# Antibody substitutions against a DUF493 domain-containing protein

The target was a DUF493 domain-containing protein from Cyclobacteriaceae: MMKKEFNKAAFKEKLDEQTSFPALYMFKFIVPSGKEDEVRGLLPKHEVVFKESAKGTYVSATIKAMMRDSQSIIEVYERASKIEGIISL

The starting antibody Fv, numbered sequentially along each chain, was: VH: QVQLQQSGPRLVRPSQTLSLTCAISGDSNPTYQYVKSWIRQSPSRGLEWLGRTVVANLRDDDYAVSVKSRITVNPDTSRNQFTLQLNSVTPEDTALYYCARSGLSIETLETTAMYWGQGTLVTVSS VL: QSALTQPASVSGSPGQSITISCTGTSSVIGGNNLVSWYQQHPDKAPKVLLYEDDKRASGVSSRFSGSKSGNTASLTISGLQAEDQADYHCSSLVNHRFIVFGGGTKLTVL

All structures and changes in binding described here were predicted by computation, and none was measured.

## Heavy-chain N57L

Heavy-chain N57L weakened the modelled interaction relative to the starting design, which remained the incumbent. In CDR-H2, the asparagine had rested against target L89 and hydrogen-bonded to its backbone. A leucine side chain cannot make that bond, which may have mattered in this background, but the mutant had no reliable pose to inspect.

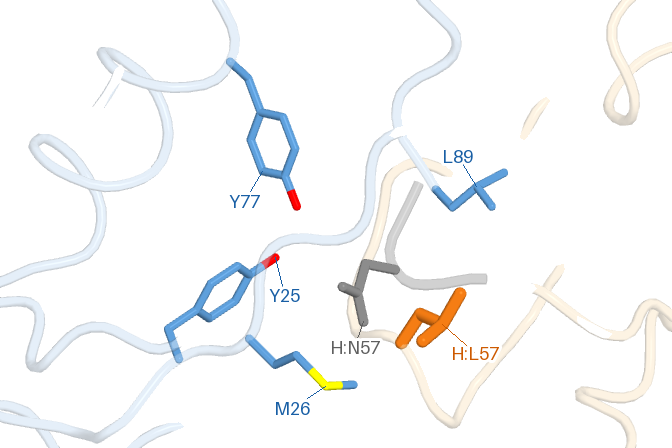
Heavy-chain N57L near target Y77 and L89, with the old side chain gray, the new one orange and target residues blue. Only one of the repeated predictions is pictured each time, with dashes for its possible hydrogen bonds; the text goes by what most predictions agree on, which may be fewer bonds.

## Light-chain F98G

With light-chain F98G, the modelled interaction also got weaker. This CDR-L3 phenylalanine had made no consistent target contact, and the mutant could not be placed with confidence, so contacts did not explain the loss. The ring may have supported the loop's shape.

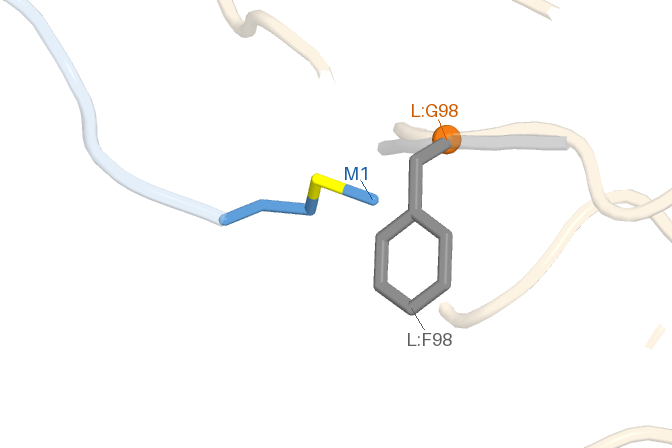
Light-chain F98G and target M1, with the mutant superimposed on the earlier pose.

## Heavy-chain N57P+L58V

Heavy-chain N57P+L58V gave a weaker modelled interaction. The asparagine had bonded to the backbone of target L89, while the leucine had lain against target F11 and Y77. Proline restricts the backbone and valine shortens the hydrophobic reach, so either could have been responsible. The mutant's pose was uncertain.

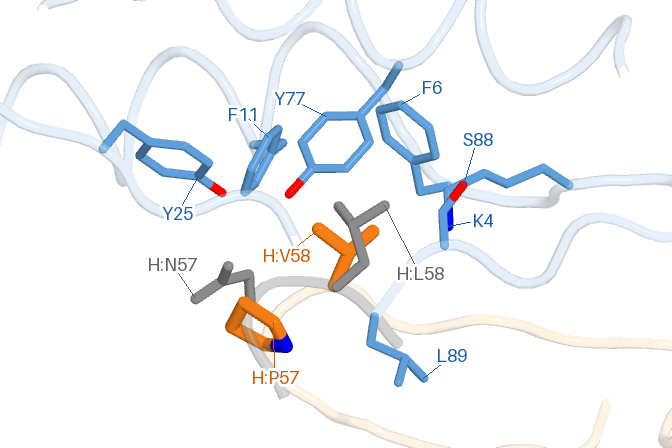
Heavy-chain N57P+L58V with target F11, Y77, S88 and L89.

## Heavy-chain Q33V+D60N

Heavy-chain Q33V+D60N strengthened the modelled interaction and became the incumbent. In CDR-H1, a glutamine without lasting contact gave way to a valine against target I87. In CDR-H2, the aspartate's salt bridge to target K3 was exchanged for asparagine contact with target G85 and a hydrogen bond to the I86 backbone.

Heavy-chain V54 also reached target I87, and new hydrogen bonds joined heavy-chain E107 to target K51 and light-chain N32 to target G56. Light-chain H96 lost its packing against target Y58. Hydrophobic cover and backbone bonding plausibly both helped, but neither substitution was tested alone.

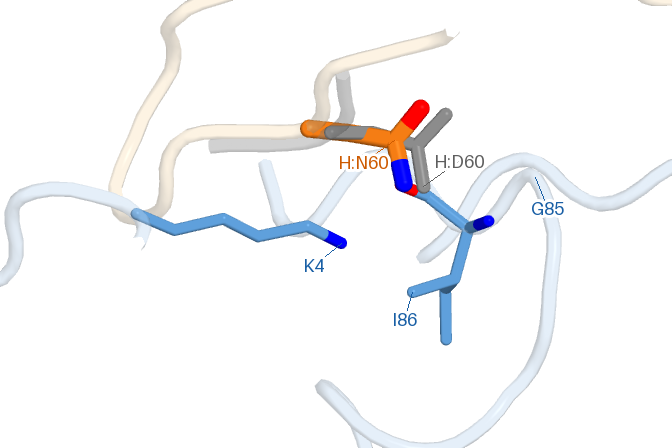
Heavy-chain D60N near target K4, G85 and I86, with the old binder superimposed on the new pose.

## Heavy-chain R59Q + light-chain E52D

Heavy-chain R59Q + light-chain E52D left the modelled interaction about the same and was not kept. Glutamine only grazed target K4, where arginine had packed, while the aspartate gained contact and a backbone hydrogen bond with target K55. These changes may have offset each other.

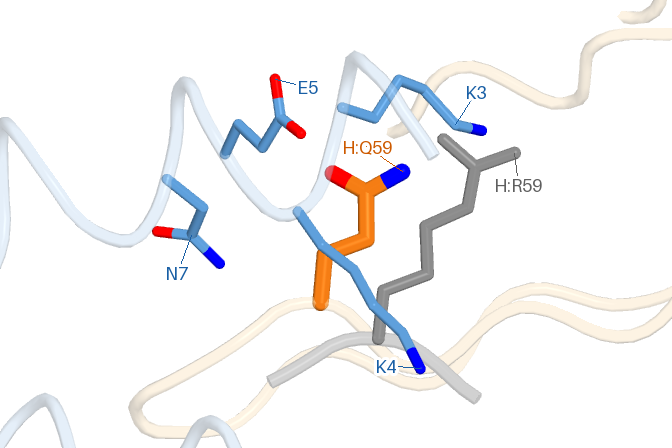
Heavy-chain R59Q beside target K3, K4 and E5.

## Heavy-chain N57W+L109H

After heavy-chain N57W+L109H, the modelled interaction was much weaker. In the incumbent, the asparagine had nestled among target F11, Y77, S88 and L89, and the CDR-H3 leucine had covered a surface including target I30, Y58, V59 and S60. Tryptophan may have been too bulky, or histidine too polar, but no dependable pose emerged to distinguish these explanations.

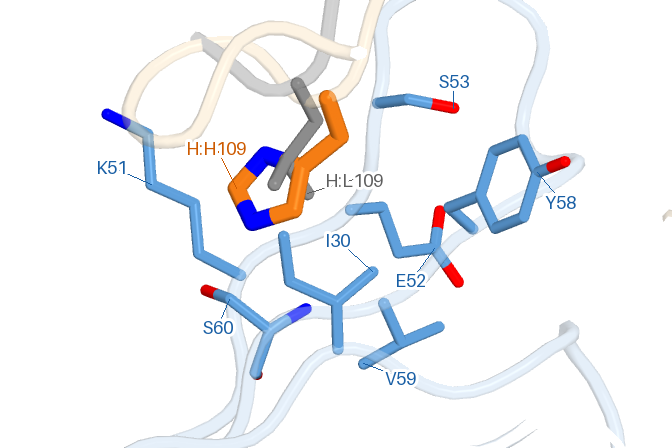
Heavy-chain L109H with target I30, S53, Y58 and S60.

## Light-chain D53Q

Light-chain D53Q made little difference to the modelled interaction, and the incumbent stayed. This CDR-L2 position lost its salt bridge to target K55, and light-chain K55 came near that like charge. Light-chain E52 formed a replacement bridge, which probably compensated.

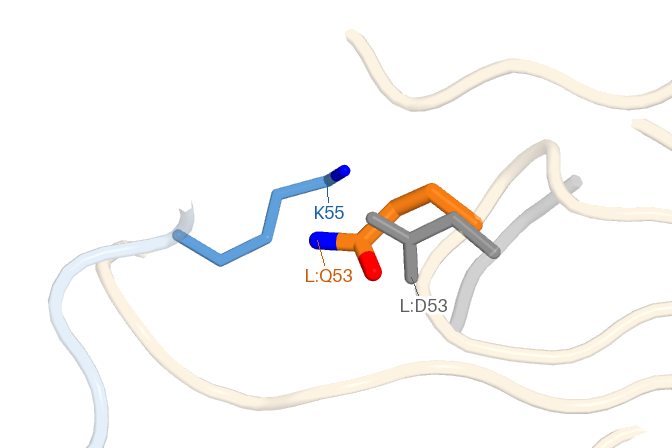
Light-chain D53Q beside target K55.

## Light-chain N32D

Under light-chain N32D, the modelled interaction held steady, and the substitution was set aside. The CDR-L1 residue lost its packing and hydrogen bond at target G56, but kept its backbone bond to target T57 and now leaned against that residue. The amide therefore seemed dispensable.

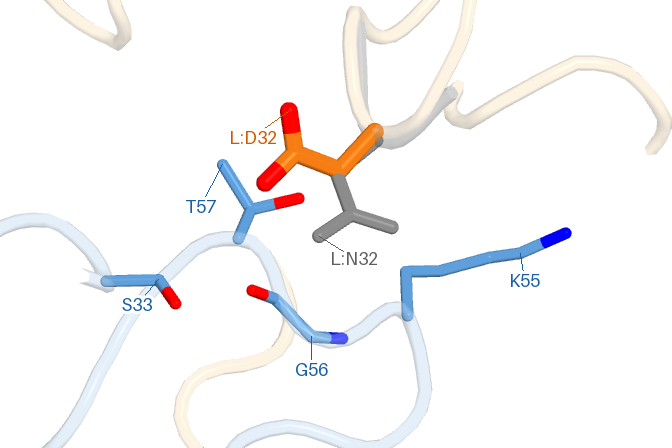
Light-chain N32D near target G56 and T57.

## Light-chain R97K

Light-chain R97K left the modelled interaction essentially unchanged and was not adopted. In CDR-L3, lysine retained contact with target G85 but lacked arginine's salt bridge to target E84. Hydrophobic contacts shifted too, with heavy-chain V33 moving from target I87 to L89, so rearrangement may have absorbed the loss.

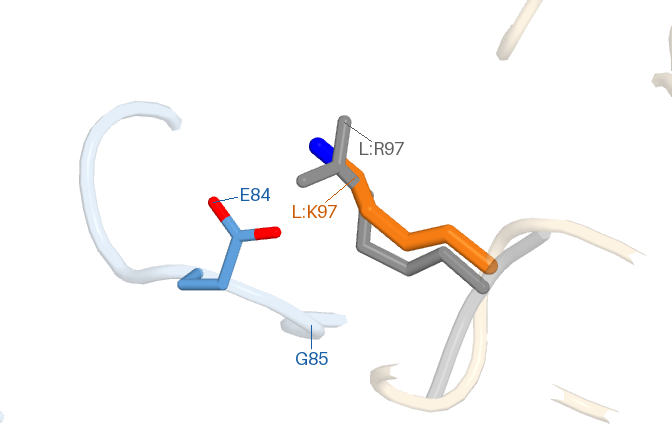
Light-chain R97K near target E84 and G85, with the old binder superimposed on the new pose.

## Heavy-chain L109Y

Heavy-chain L109Y made the modelled interaction weaker. Tyrosine reached target K51 and hydrogen-bonded to S60, but gave up leucine's contacts with target E52, Y58 and V59. The backbone bond from heavy-chain E107 to target K51 also disappeared. The new hydrogen bond apparently could not make up for a poorer fit against the strands.

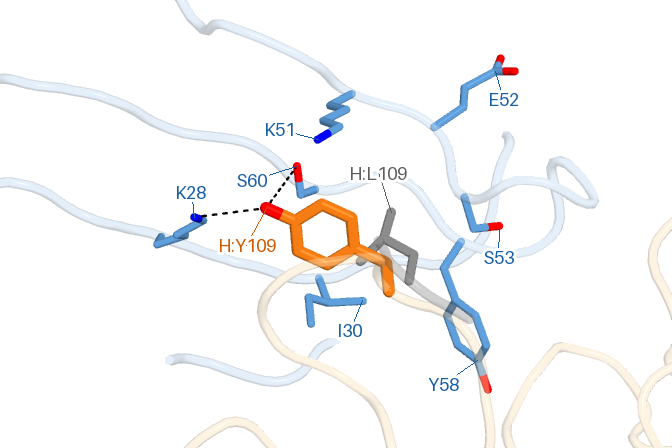
Heavy-chain L109Y among target I30, K51, Y58 and S60.

## Heavy-chain N57L on the Q33V+D60N background

In this background, heavy-chain N57L made the modelled interaction much stronger and was carried forward. Leucine gave up asparagine's hydrogen bonds to target Y77 and L89, kept the backbone-to-backbone bond with target S88, and packed against target F11, Y77, S88 and L89. Such aromatic and aliphatic surroundings plausibly suited a nonpolar side chain.

The same substitution had harmed the starting design. The intervening pair may have seated the loop where leucine could fit, a reminder that a substitution's effect depends on its background.

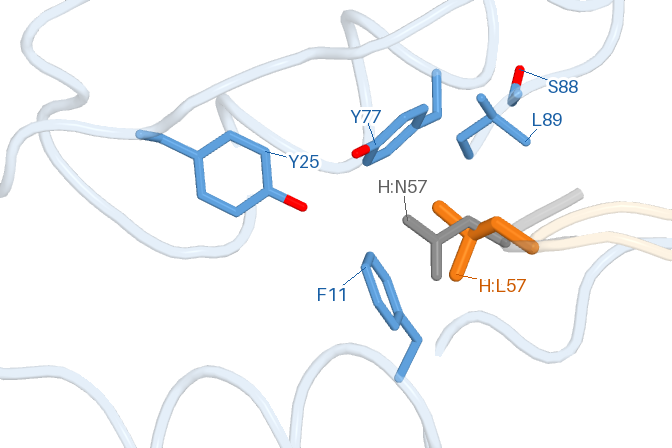
Heavy-chain N57L among target F11, Y77, S88 and L89.

## Heavy-chain L58Q+L109Y

Heavy-chain L58Q+L109Y weakened the modelled interaction relative to the new incumbent. Glutamine stayed against target F6 and hydrogen-bonded to S88, while tyrosine again lost target E52, Y58 and V59. Heavy-chain L57 also left target L89. The tyrosine's earlier result made it a likely contributor, but the glutamine's effect was unresolved.

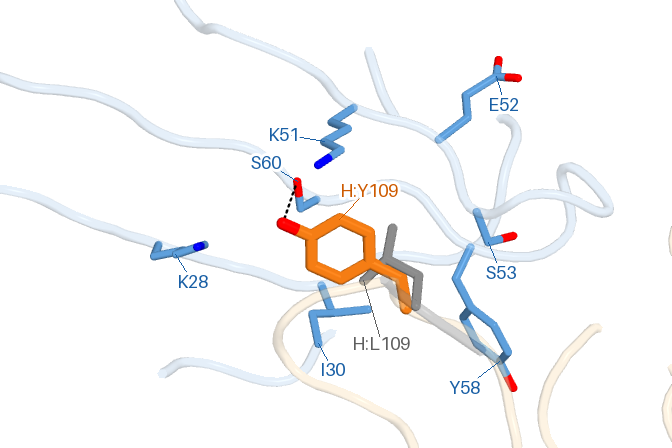
Heavy-chain L109Y with target I30, E52, Y58 and S60.

## Heavy-chain E107Q + light-chain H96Q

For heavy-chain E107Q + light-chain H96Q, the modelled interaction was about as strong as before, so the incumbent stood. The positions kept their backbone bonds to target K51 and Y58, respectively, which may explain their tolerance. Light-chain Q96 added packing against target Y58 and a bond to the T57 backbone, without a net benefit for the pair.

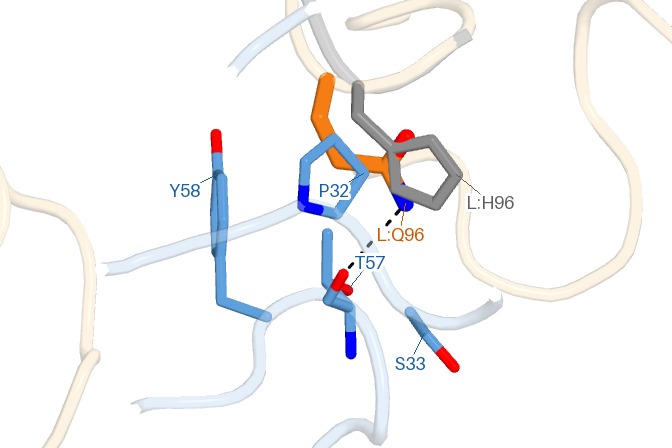
Light-chain H96Q beside target P32, T57 and Y58.

## Heavy-chain V33F

Heavy-chain V33F greatly weakened the modelled interaction. Phenylalanine kept valine's contact with target I87 and reached target I30, while heavy-chain I106 lost target L89. The ring may have crowded CDR-H3, although these contacts alone hardly accounted for so large a drop.

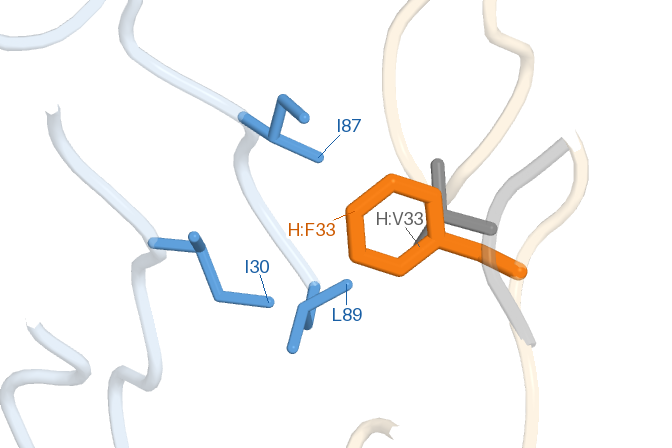
Heavy-chain V33F with target I30, I87 and L89.

## Heavy-chain I106P+L109R

With heavy-chain I106P+L109R, the modelled interaction got weaker. Proline retained contact with target L89 and added I30. Arginine bonded to the backbone of target E52 and reached K51, but lost V59. The heavy-chain E107 backbone bond and the light-chain D53 salt bridge disappeared as well. A positive charge beside target I30 and K51 may have been costly, as may a stiffened loop.

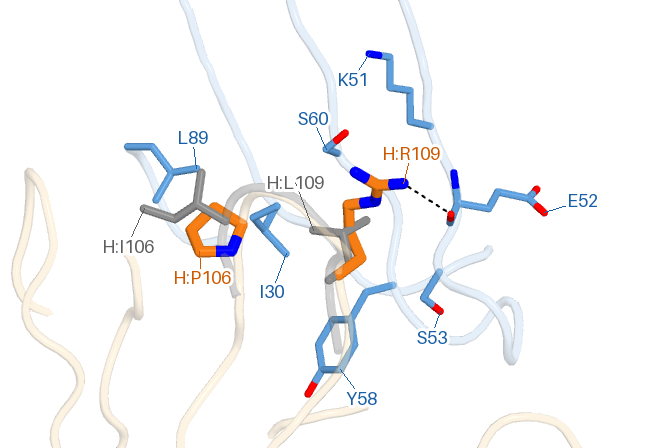
Heavy-chain I106P+L109R among target I30, K51, E52 and L89.

## Light-chain H96G

Light-chain H96G gave a stronger modelled interaction and became the incumbent. Glycine shed histidine's contacts with target P32 and T57 but preserved the backbone bond to target Y58. Elsewhere, heavy-chain L58 reached target Y77 and light-chain E52 gained a backbone bond to target K55, although heavy-chain D62 approached the like-charged target E84. Removing the side chain may have let the antibody settle better, something glutamine would not necessarily allow.

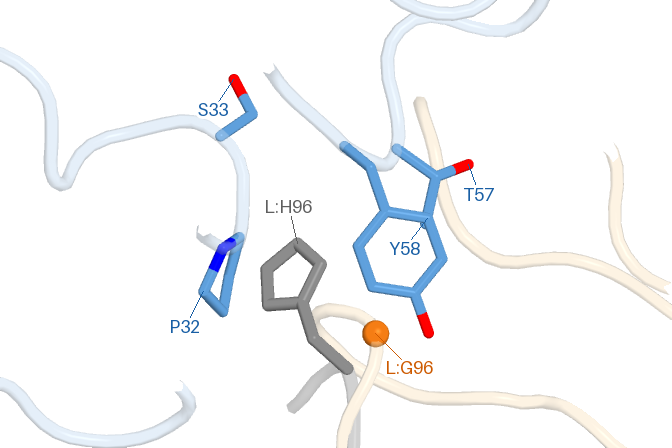
Light-chain H96G near target P32, T57 and Y58.

## The final design

The best design combined heavy-chain Q33V+N57L+D60N with light-chain H96G, and its modelled interaction was much stronger than that of the start.

Its sequence was: VH: QVQLQQSGPRLVRPSQTLSLTCAISGDSNPTYVYVKSWIRQSPSRGLEWLGRTVVALLRNDDYAVSVKSRITVNPDTSRNQFTLQLNSVTPEDTALYYCARSGLSIETLETTAMYWGQGTLVTVSS VL: QSALTQPASVSGSPGQSITISCTGTSSVIGGNNLVSWYQQHPDKAPKVLLYEDDKRASGVSSRFSGSKSGNTASLTISGLQAEDQADYHCSSLVNGRFIVFGGGTKLTVL

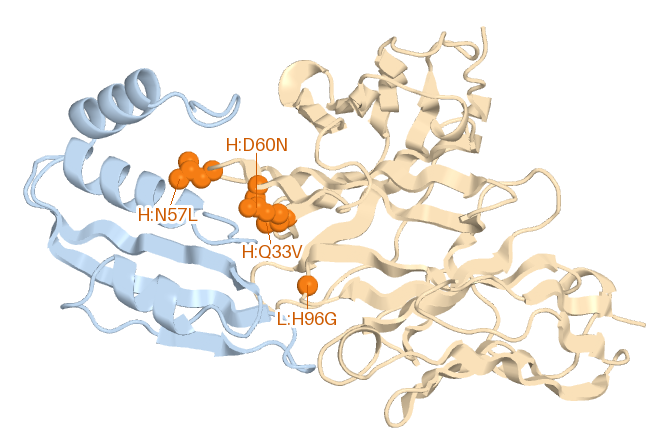
The whole final complex, with the target pale blue, the binder pale orange and side chains that differ from the start as orange spheres.

## What the predictions favored

The predictions favored aliphatic side chains on two target surfaces. On one, heavy-chain L57 and L58 covered target F6, F11, Y77, S88 and L89, while heavy-chain V33 and V54 met target I87. Leucine at heavy-chain 57 helped only once Q33V+D60N was present. On the other, heavy-chain L104 and L109 covered the strands around target I30 and Y58.

Hydrogen bonds involving the backbone bordered this packing, from heavy-chain L57, N60 and E107 and light-chain N32 and G96. Glycine was preferred at light-chain 96, whereas the individual salt bridges from light-chain D53 and R97 appeared replaceable.

The predictions argued against aromatic bulk at heavy-chain 33 and 109, and against stripping light-chain F98 to glycine. Histidine or arginine at heavy-chain 109 and proline or tryptophan at heavy-chain 57 also looked unfavorable, though each was seen only alongside another substitution.